Researcher: The target is a bacterial DinB-like domain-containing protein: MVTTQPSSTNAWTDFLEHFRETLATASPRLRAISESQSVIPKAEGKWSSKEIVGHLIDSAANNHQRFVRAQFSDELVFAGYEPNEWIRVQHYMDEPWADLVQLWQLYNQHILHLMSFVPTETRTKLRSKHNLHQIASDTISENDAVTLDYFMRDYLDHMKKHLGQILA

The starting minibinder is: GNYDDPSDDDMGPLGRPKTPEEKRLYKMFIAIAIAIVKIEKMLDKMEKENANSALLATIRAMKRLLMAFLRFIIRLRRRVLGQR

Folding the sequences together gives this model.
């Protein structure tokens, strides 16, 4: 069977558009949440909206660097981090909600930009050495080879999960 | 889960309150936050109904005081729970 090479409808182009739409749709809805609403926990002992956005900023900071570093190595092996410790030391609860939403939005616009320039060969290269079983949102076996493509899609899936906790 | 995403038990840097002091601070935190939200809704309604500007200013001042107290309670809870 012969397949045509689509440029405008391929899976990667669709993913990048979905990421852009996710940011564009979520941003005004997040800004509509008031400062006082942003600090109320979703349930007893759970993160507030402000803490969830803080976690998404920390996720952006860590994964931005991972996506850059992945382009200079054959491996996908990265240090993890402790989300509650990171939220604690960042003092997100002491920052204005509007500023955190803006930082989250702009940082992810940059990450989307970065993803769009990753060469296809680099994105799709199969990598047998990784620790995604420890750091990725979705379950994955240590013994399965993975791609940077998979890891970048996992990043958006994780973001959408947390946006759902805020915007349900 | 994975190391970068907390489990349900680890979601929330202040965690569930355990001691009587922590439970009292949590209740106070929630009560103050809810009161501010109710005041915000009242202000929105009053502005739509063209309420007296002096009354609006008074209610906004009360909101600002409650916001300052909320910030204080957030920091106090962090100290009691061992947050830095």
């Amino acid at each position: 069977m012969v397949t045509t090479q689509p440029s405008s409808t391929n899976a990667w182009t669709d993913f990048l558009e979905h990421f852009r739409e996710t940011l564009a749709t979520a941003s005004p809805r997040l800004r509509a949440i008031s400062e006082s609403q942003s600090v109320i926990p979703k349930a007893e002992g759970k993160w507030s909206s402000k803490e969830i956005v803080g976690h998404l900023i920390d996720s952006a900071a860590n994964n931005h660097q991972r996506f850059v570093r992945a382009q200079f190595s054959d491996e996908l092996v990265f240090a993890g981090y402790e989300p509650n410790e990171w939220i604690r030391v960042q003092h997100y609860m002491d920052e204005p909600w509007a500023d955190l939403v803006q930082l989250w939005q702009l940082y992810n616009q940059h990450i989307l930009h970065l993803m769009s320039f990753v060469p296809t060969e680099t994105r799709t290269k199969l990598r047998s050495k990784h620790n995604l079983h420890q750091i990725a949102s979705d379950t994955i076996s240590e013994n399965d080879a993975v791609t940077l493509d998979y890891f970048m899609r996992d990043y958006l899936d994780h973001m959408k999960k947390h946006l759902g906790q805020i915007l349900a | 889960g994975n190391y970068d995403d907390p489990s349900d038990d680890d979601m929330g840097p202040l965690g569930r309150p355990k001691t009587p002091e922590e439970k009292r601070l949590y209740k106070m935190f929630i009560a103050i936050a809810i009161a501010i939200v109710k005041i915000e809704k009242m202000l929105d309604k009053m502005e739509k109904e063209n309420a007296n500007s002096a009354l609006l200013a008074t209610i906004r001042a009360m909101k600002r005081l409650l916001m300052a107290f909320l910030r204080f309670i957030i920091r106090l809870r962090r100290r009691v729970l061992g947050q830095r």

Modeller: Every structure and outcome here is computed, and none is measured.

Researcher: Binder loop residue N2 touches target I135 and hydrogen-bonds to A136, while I30 in helix 1 rests on target P41. Does N2->D/I30->F improve complementarity?

Modeller: No, predicted binding worsens sharply, and no reliable bound arrangement emerges. Either the new charge or the bulkier ring could be responsible.

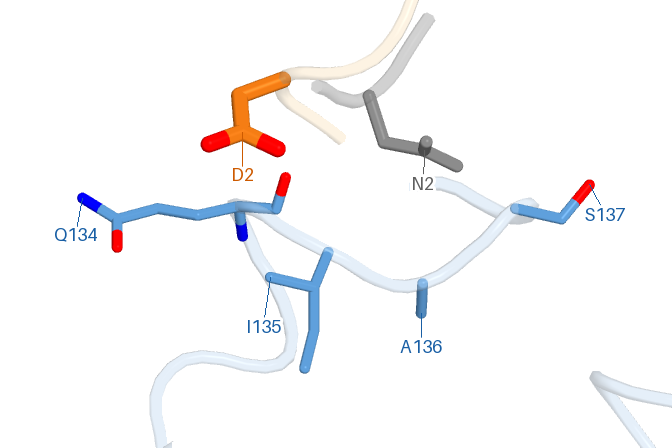
N2->D is shown near target Q134, I135, A136 and S137, with the old side chain gray, the new one orange and target residues blue. The close-ups each come from a single predicted structure, whose polar contacts are dashed; the discussion ignores those that don't recur across predictions.

Researcher: In helix 1, Y26 contacts target E44, and E40 hydrogen-bonds to target S34 and S36. Would Y26->H/E40->Q be an upgrade?

Modeller: No, a large predicted downgrade, with the binder's placement uncertain. Neutral glutamine may accept the serines' hydrogen bonds less well, but the smaller ring could also matter.

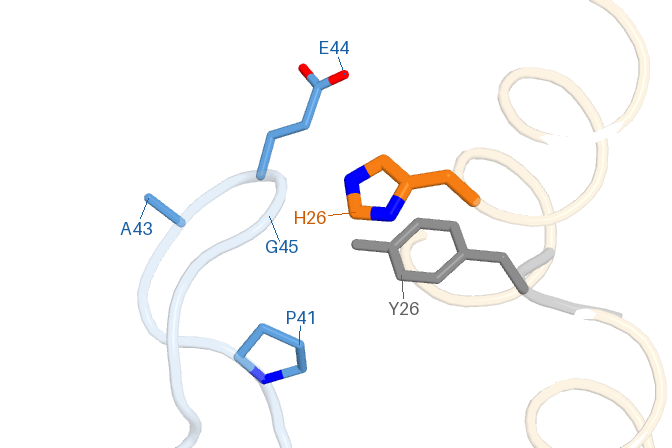
Y26->H is shown with target P41, A43, E44 and G45.

Researcher: Binder N2 meets target I135 and A136, M11 grazes target W47, and G15 has no lasting partner. Summarise the consequence of N2->L/M11->N/G15->Y.

Modeller: Essentially unaltered predicted binding, so the start remains the current lead. L2 touches target Q134, and N11 hydrogen-bonds to target W47 and Q165. Binder P13 loses target E51 and I87, so gains and losses may cancel.

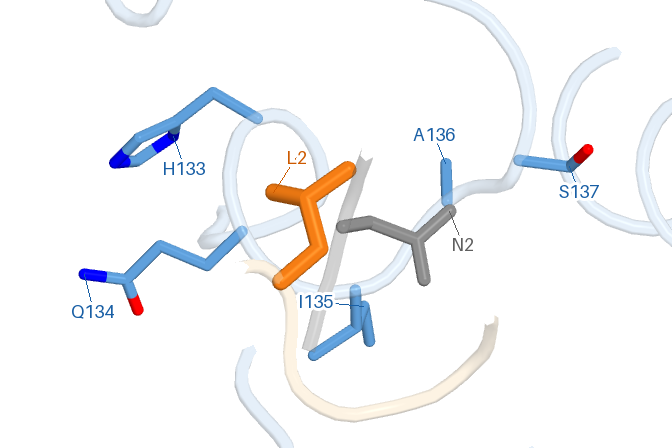
N2->L is shown beside target H133 through S137.

Researcher: In the binder's loop, G12 skims target G45, W47 and N84, and L14 makes no steady contact. Could G12->D/L14->Y boost affinity?

Modeller: Yes, predicted binding improves, and this becomes the current lead. D12 touches target G45 and bonds through its backbone to N84, while Y14 lies against target R88. Binder M11 also gains a backbone bond with target W47. Aromatic rings suit arginine's flat charged group, which may help, though neither swap is isolated.

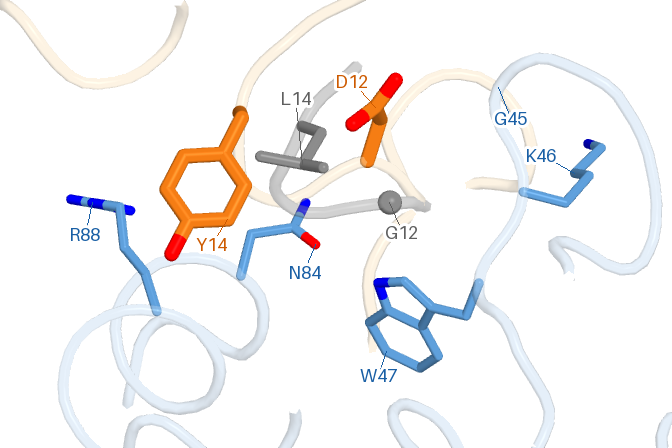
G12->D/L14->Y is shown with target G45, K46, W47, N84 and R88.

Researcher: Binder D12 holds those contacts, P13 nestles among target W47, E51, N84, I87 and R88, and V37 meets target S36 and Q37. Does D12->G/P13->G/V37->D improve the fit?

Modeller: No, modelled binding is about unchanged, and the swaps are dropped. G12 makes only glancing contact, and G13 has just a backbone bond to target N84. D37 adds a hydrogen bond to target S34, possibly offsetting the lost proline packing.

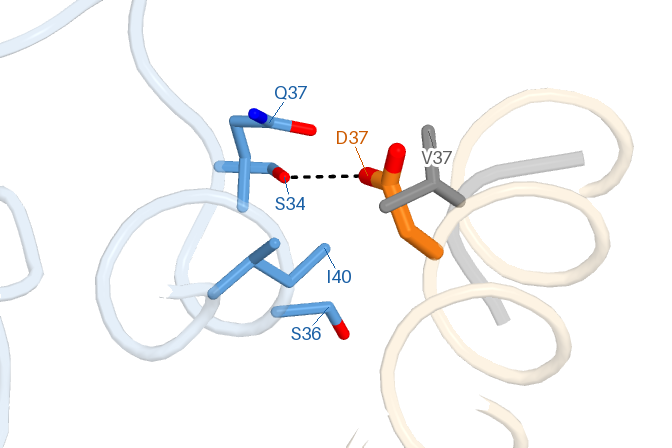
V37->D is shown with target S34, S36, Q37 and I40.

Researcher: Binder M11 lies against target K46 and W47, while D12 and R16 touch target G45. Suppose someone swaps in M11->E/D12->G/R16->K. Is that an upgrade?

Modeller: Yes, a large predicted upgrade, making it the current lead. The backbones of E11 and G12 bond to target N84, and G12 also pairs with the backbone of target G45. Binder K16 and P17 settle against target E44. Glycine's flexibility may let the loop fit more closely, but the credit belongs to the combination.

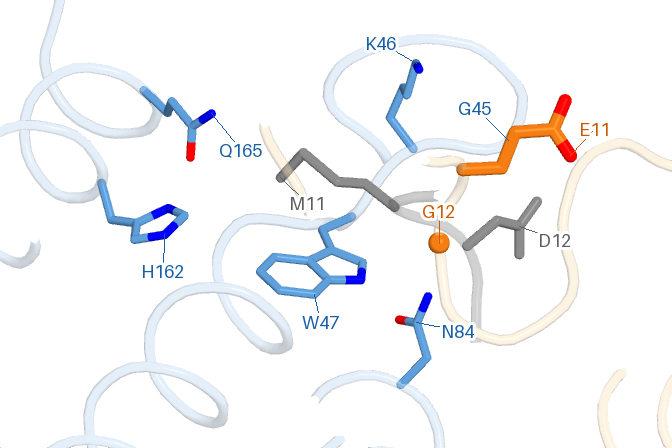
M11->E/D12->G is shown with target G45, K46, W47 and N84.

Researcher: Binder N2 now contacts target Q134, I135 and A136, and P13 sits against target E51, N84, I87 and R88. Could N2->Q/P13->E strengthen binding?

Modeller: No, it is predicted to weaken binding. Q2 loses the hydrogen bond to target A136. E13 keeps target R88 but brings its negative charge near target E51, so repulsion plausibly contributes.

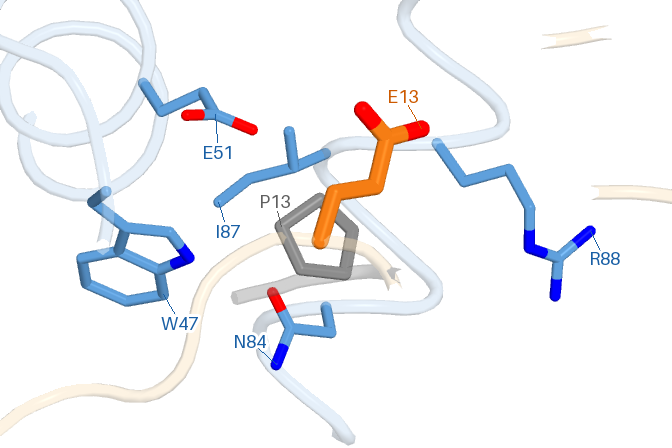
P13->E is shown among target W47, E51, N84, I87 and R88.

Researcher: Binder P13 and Y14 both touch target R88, F29 covers target V39 and P41, and R75 in helix 2 forms a salt bridge with target D94. Summarise the effect of P13->V/Y14->N/F29->Q/R75->Q.

Modeller: Greatly reduced predicted binding, without a dependable model of the complex. Removing ring packing and a charge pair probably weakens several patches at once.

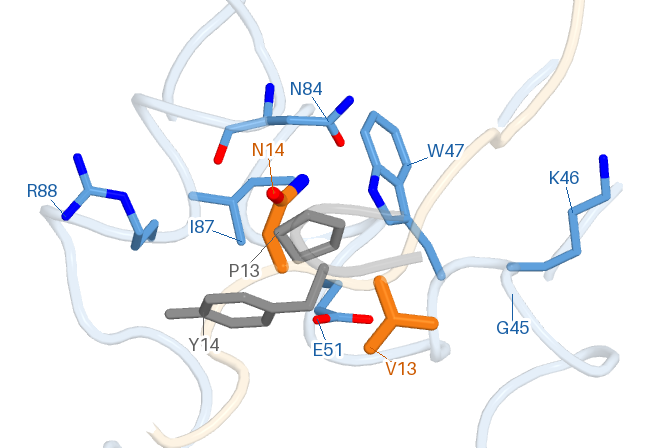
P13->V/Y14->N is shown with target W47, E51, N84, I87 and R88.

Researcher: The backbone of binder E11 bonds to target N84, Y14 leans on target R88, and Y26 meets target E44. Does E11->D/Y14->D/Y26->W improve complementarity?

Modeller: No, computed binding worsens greatly. Neither aspartate holds a contact, W26 rests on target P41, and binder P13 loses its bond to target R88. This suggests that an opposite charge near that arginine cannot simply replace a ring's broad surface.

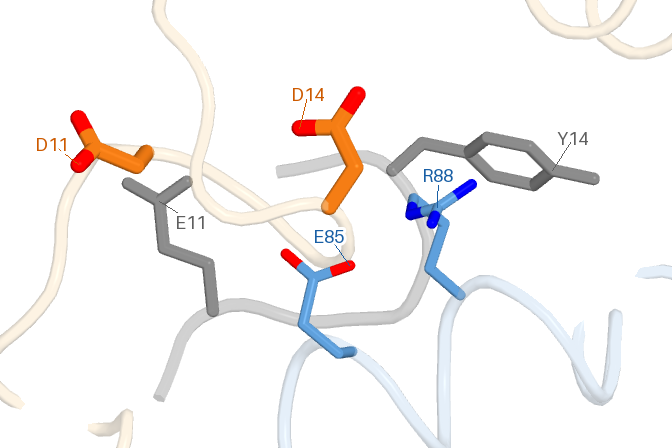
E11->D/Y14->D is shown near target E85 and R88, with the old binder overlaid on the new pose.

Researcher: Binder Y3 touches target G80 and Q134, E11 and Y26 meet target N84 and E44 respectively, and R78 engages target H91 and D94. Would Y3->E/E11->K/Y26->F/R78->T be an upgrade?

Modeller: No, more of a wash in the prediction, so the current lead stays. E3 gains a salt bridge with target R66 while T78 loses the one with target D94, perhaps an even trade. K11 keeps the backbone bond despite its reversed charge, and F26 touches target P41 and E44.

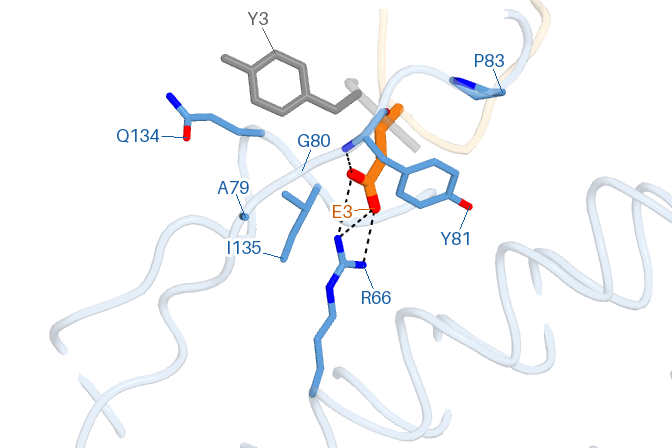
Y3->E is shown with target R66, G80, Y81, Q134 and I135.

Researcher: Binder P13 fills the patch around target I87, K16 touches target E44, and I30 rests on target P41. Could P13->G/K16->R/I30->R boost affinity?

Modeller: No, predicted affinity falls steeply, even though R16 forms a salt bridge with target E44. G13 gives up its packing, R30 only brushes the target, and binder E11 and G12 each lose a backbone bond. Since P13->G is tolerated in the earlier combination, the damage may depend on the surrounding loop or the added arginines.

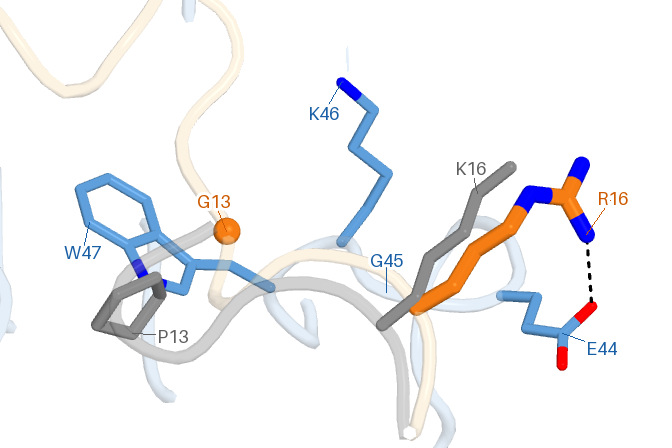
P13->G/K16->R is shown beside target E44 through W47, with the old binder overlaid on the new pose.

Researcher: Binder loop residues K16 and P17 both lie against target E44. Summarise the consequence of K16->Y/P17->H.

Modeller: Strongly reduced binding is predicted. Y16 contacts target R88 instead, H17 finds no stable partner, and the loop loses backbone bonds to target N84 and R88. Proline restricts backbone motion, so its removal may unsettle the loop.

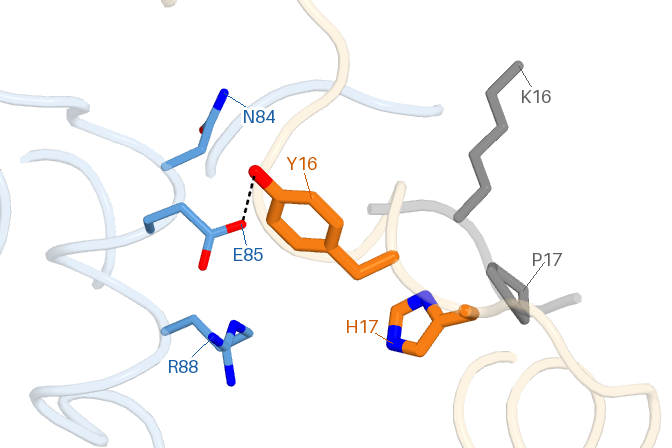
K16->Y/P17->H is shown near target N84, E85 and R88, with the old binder overlaid on the new pose.

Researcher: Binder Y3 and E11 make backbone bonds to target Q134 and N84 respectively, A33 sits on target I40, and V37 meets target S36 and Q37. Does Y3->W/E11->Q/A33->L/V37->D improve the fit?

Modeller: No, modelled binding worsens. W3 adds target I135, Q11 switches to target W47 and Q165, and D37 bonds to target S34. However, L33 scarcely meets target I40, and binder G12 loses its bond to target G45. Leucine may be too large there, or the loop's new contacts less useful.

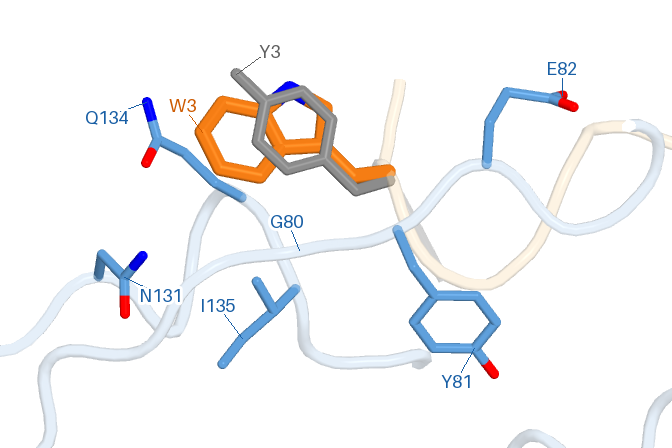
Y3->W is shown with target G80, Y81, Q134 and I135.

Researcher: Binder D5 contacts target H158, K161 and H162, D10 bonds through its backbone to target K46, I30 touches target P41, and M62 has no steady partner. Suppose someone swaps in D5->Y/D10->P/I30->L/M62->Q. Is that an upgrade?

Modeller: Yes, a predicted upgrade, and it becomes the current lead. Y5 trades a salt bridge and hydrogen bond for packing across target I135, A136, S137 and H158. P10 keeps the backbone bond, and binder D9 gains a salt bridge with target K46. L30 makes little contact and Q62 nothing lasting, so broader packing and a stiffer loop are plausible, though unseparated, causes.

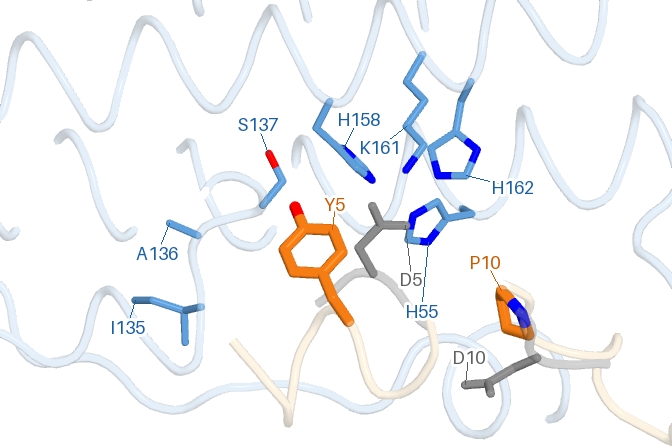
D5->Y/D10->P is shown with target I135, A136, S137, H158, K161 and H162.

Researcher: Binder E11 bonds to target N84, while in helix 2, M67 touches target E35 and R75 pairs with target D94. Could E11->D/M67->I/R75->V boost binding?

Modeller: No, binding is expected to drop. D11 adds a salt bridge with target K46, but I67 and V75 lose their partners. These shorter, branched side chains probably lack the reach.

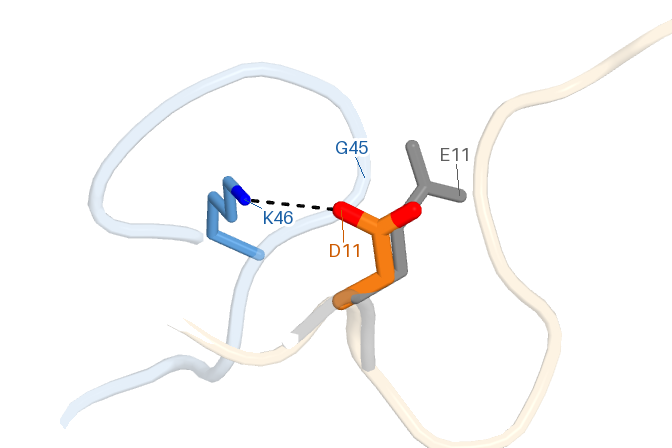
E11->D is shown beside target G45 and K46.

Researcher: Which design is best overall?

Modeller: The current lead, with far better predicted binding than the start and a confidently modelled interface. It carries D5->Y/D10->P/M11->E/L14->Y/R16->K/I30->L/M62->Q, with G12 restored: GNYDYPSDDPEGPYGKPKTPEEKRLYKMFLAIAIAIVKIEKMLDKMEKENANSALLATIRAQKRLLMAFLRFIIRLRRRVLGQR

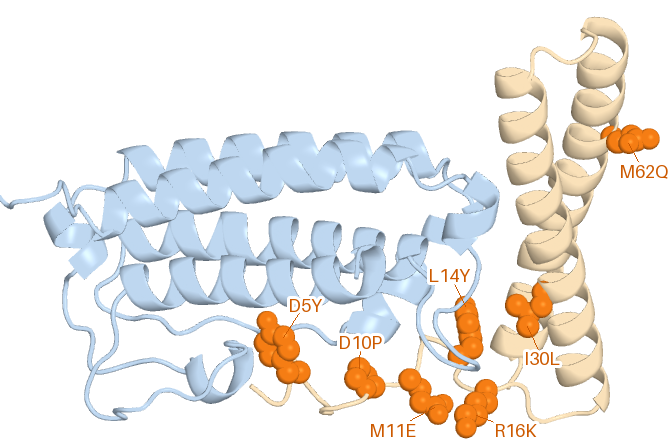
The whole complex is shown with the target pale blue, the binder pale orange and side chains that differ from the start as orange spheres.

Researcher: What does this target want from a binder?

Modeller: The swaps come in groups, so single-position preferences are inferences. The predictions favor a loop whose backbone bonds to target G45, K46 and N84, with glycine at binder position 12 and prolines at 10, 13 and 17. They favor aromatic rings at 5 and 14, against target I135 and R88 respectively, and acids at 4 and 9, opposite target R66 and K46.

Along the helices, they favor keeping aromatic F29 on target V39 and P41, small A33 on target I40, and E40 beside target S34 and S36. Long side chains appear useful too, with M67 reaching target E35, and R75 and R78 reaching target D94. They argue against acids at binder positions 13 and 14, phenylalanine or arginine at 30, and extra salt bridges gained at the expense of packing and backbone bonds.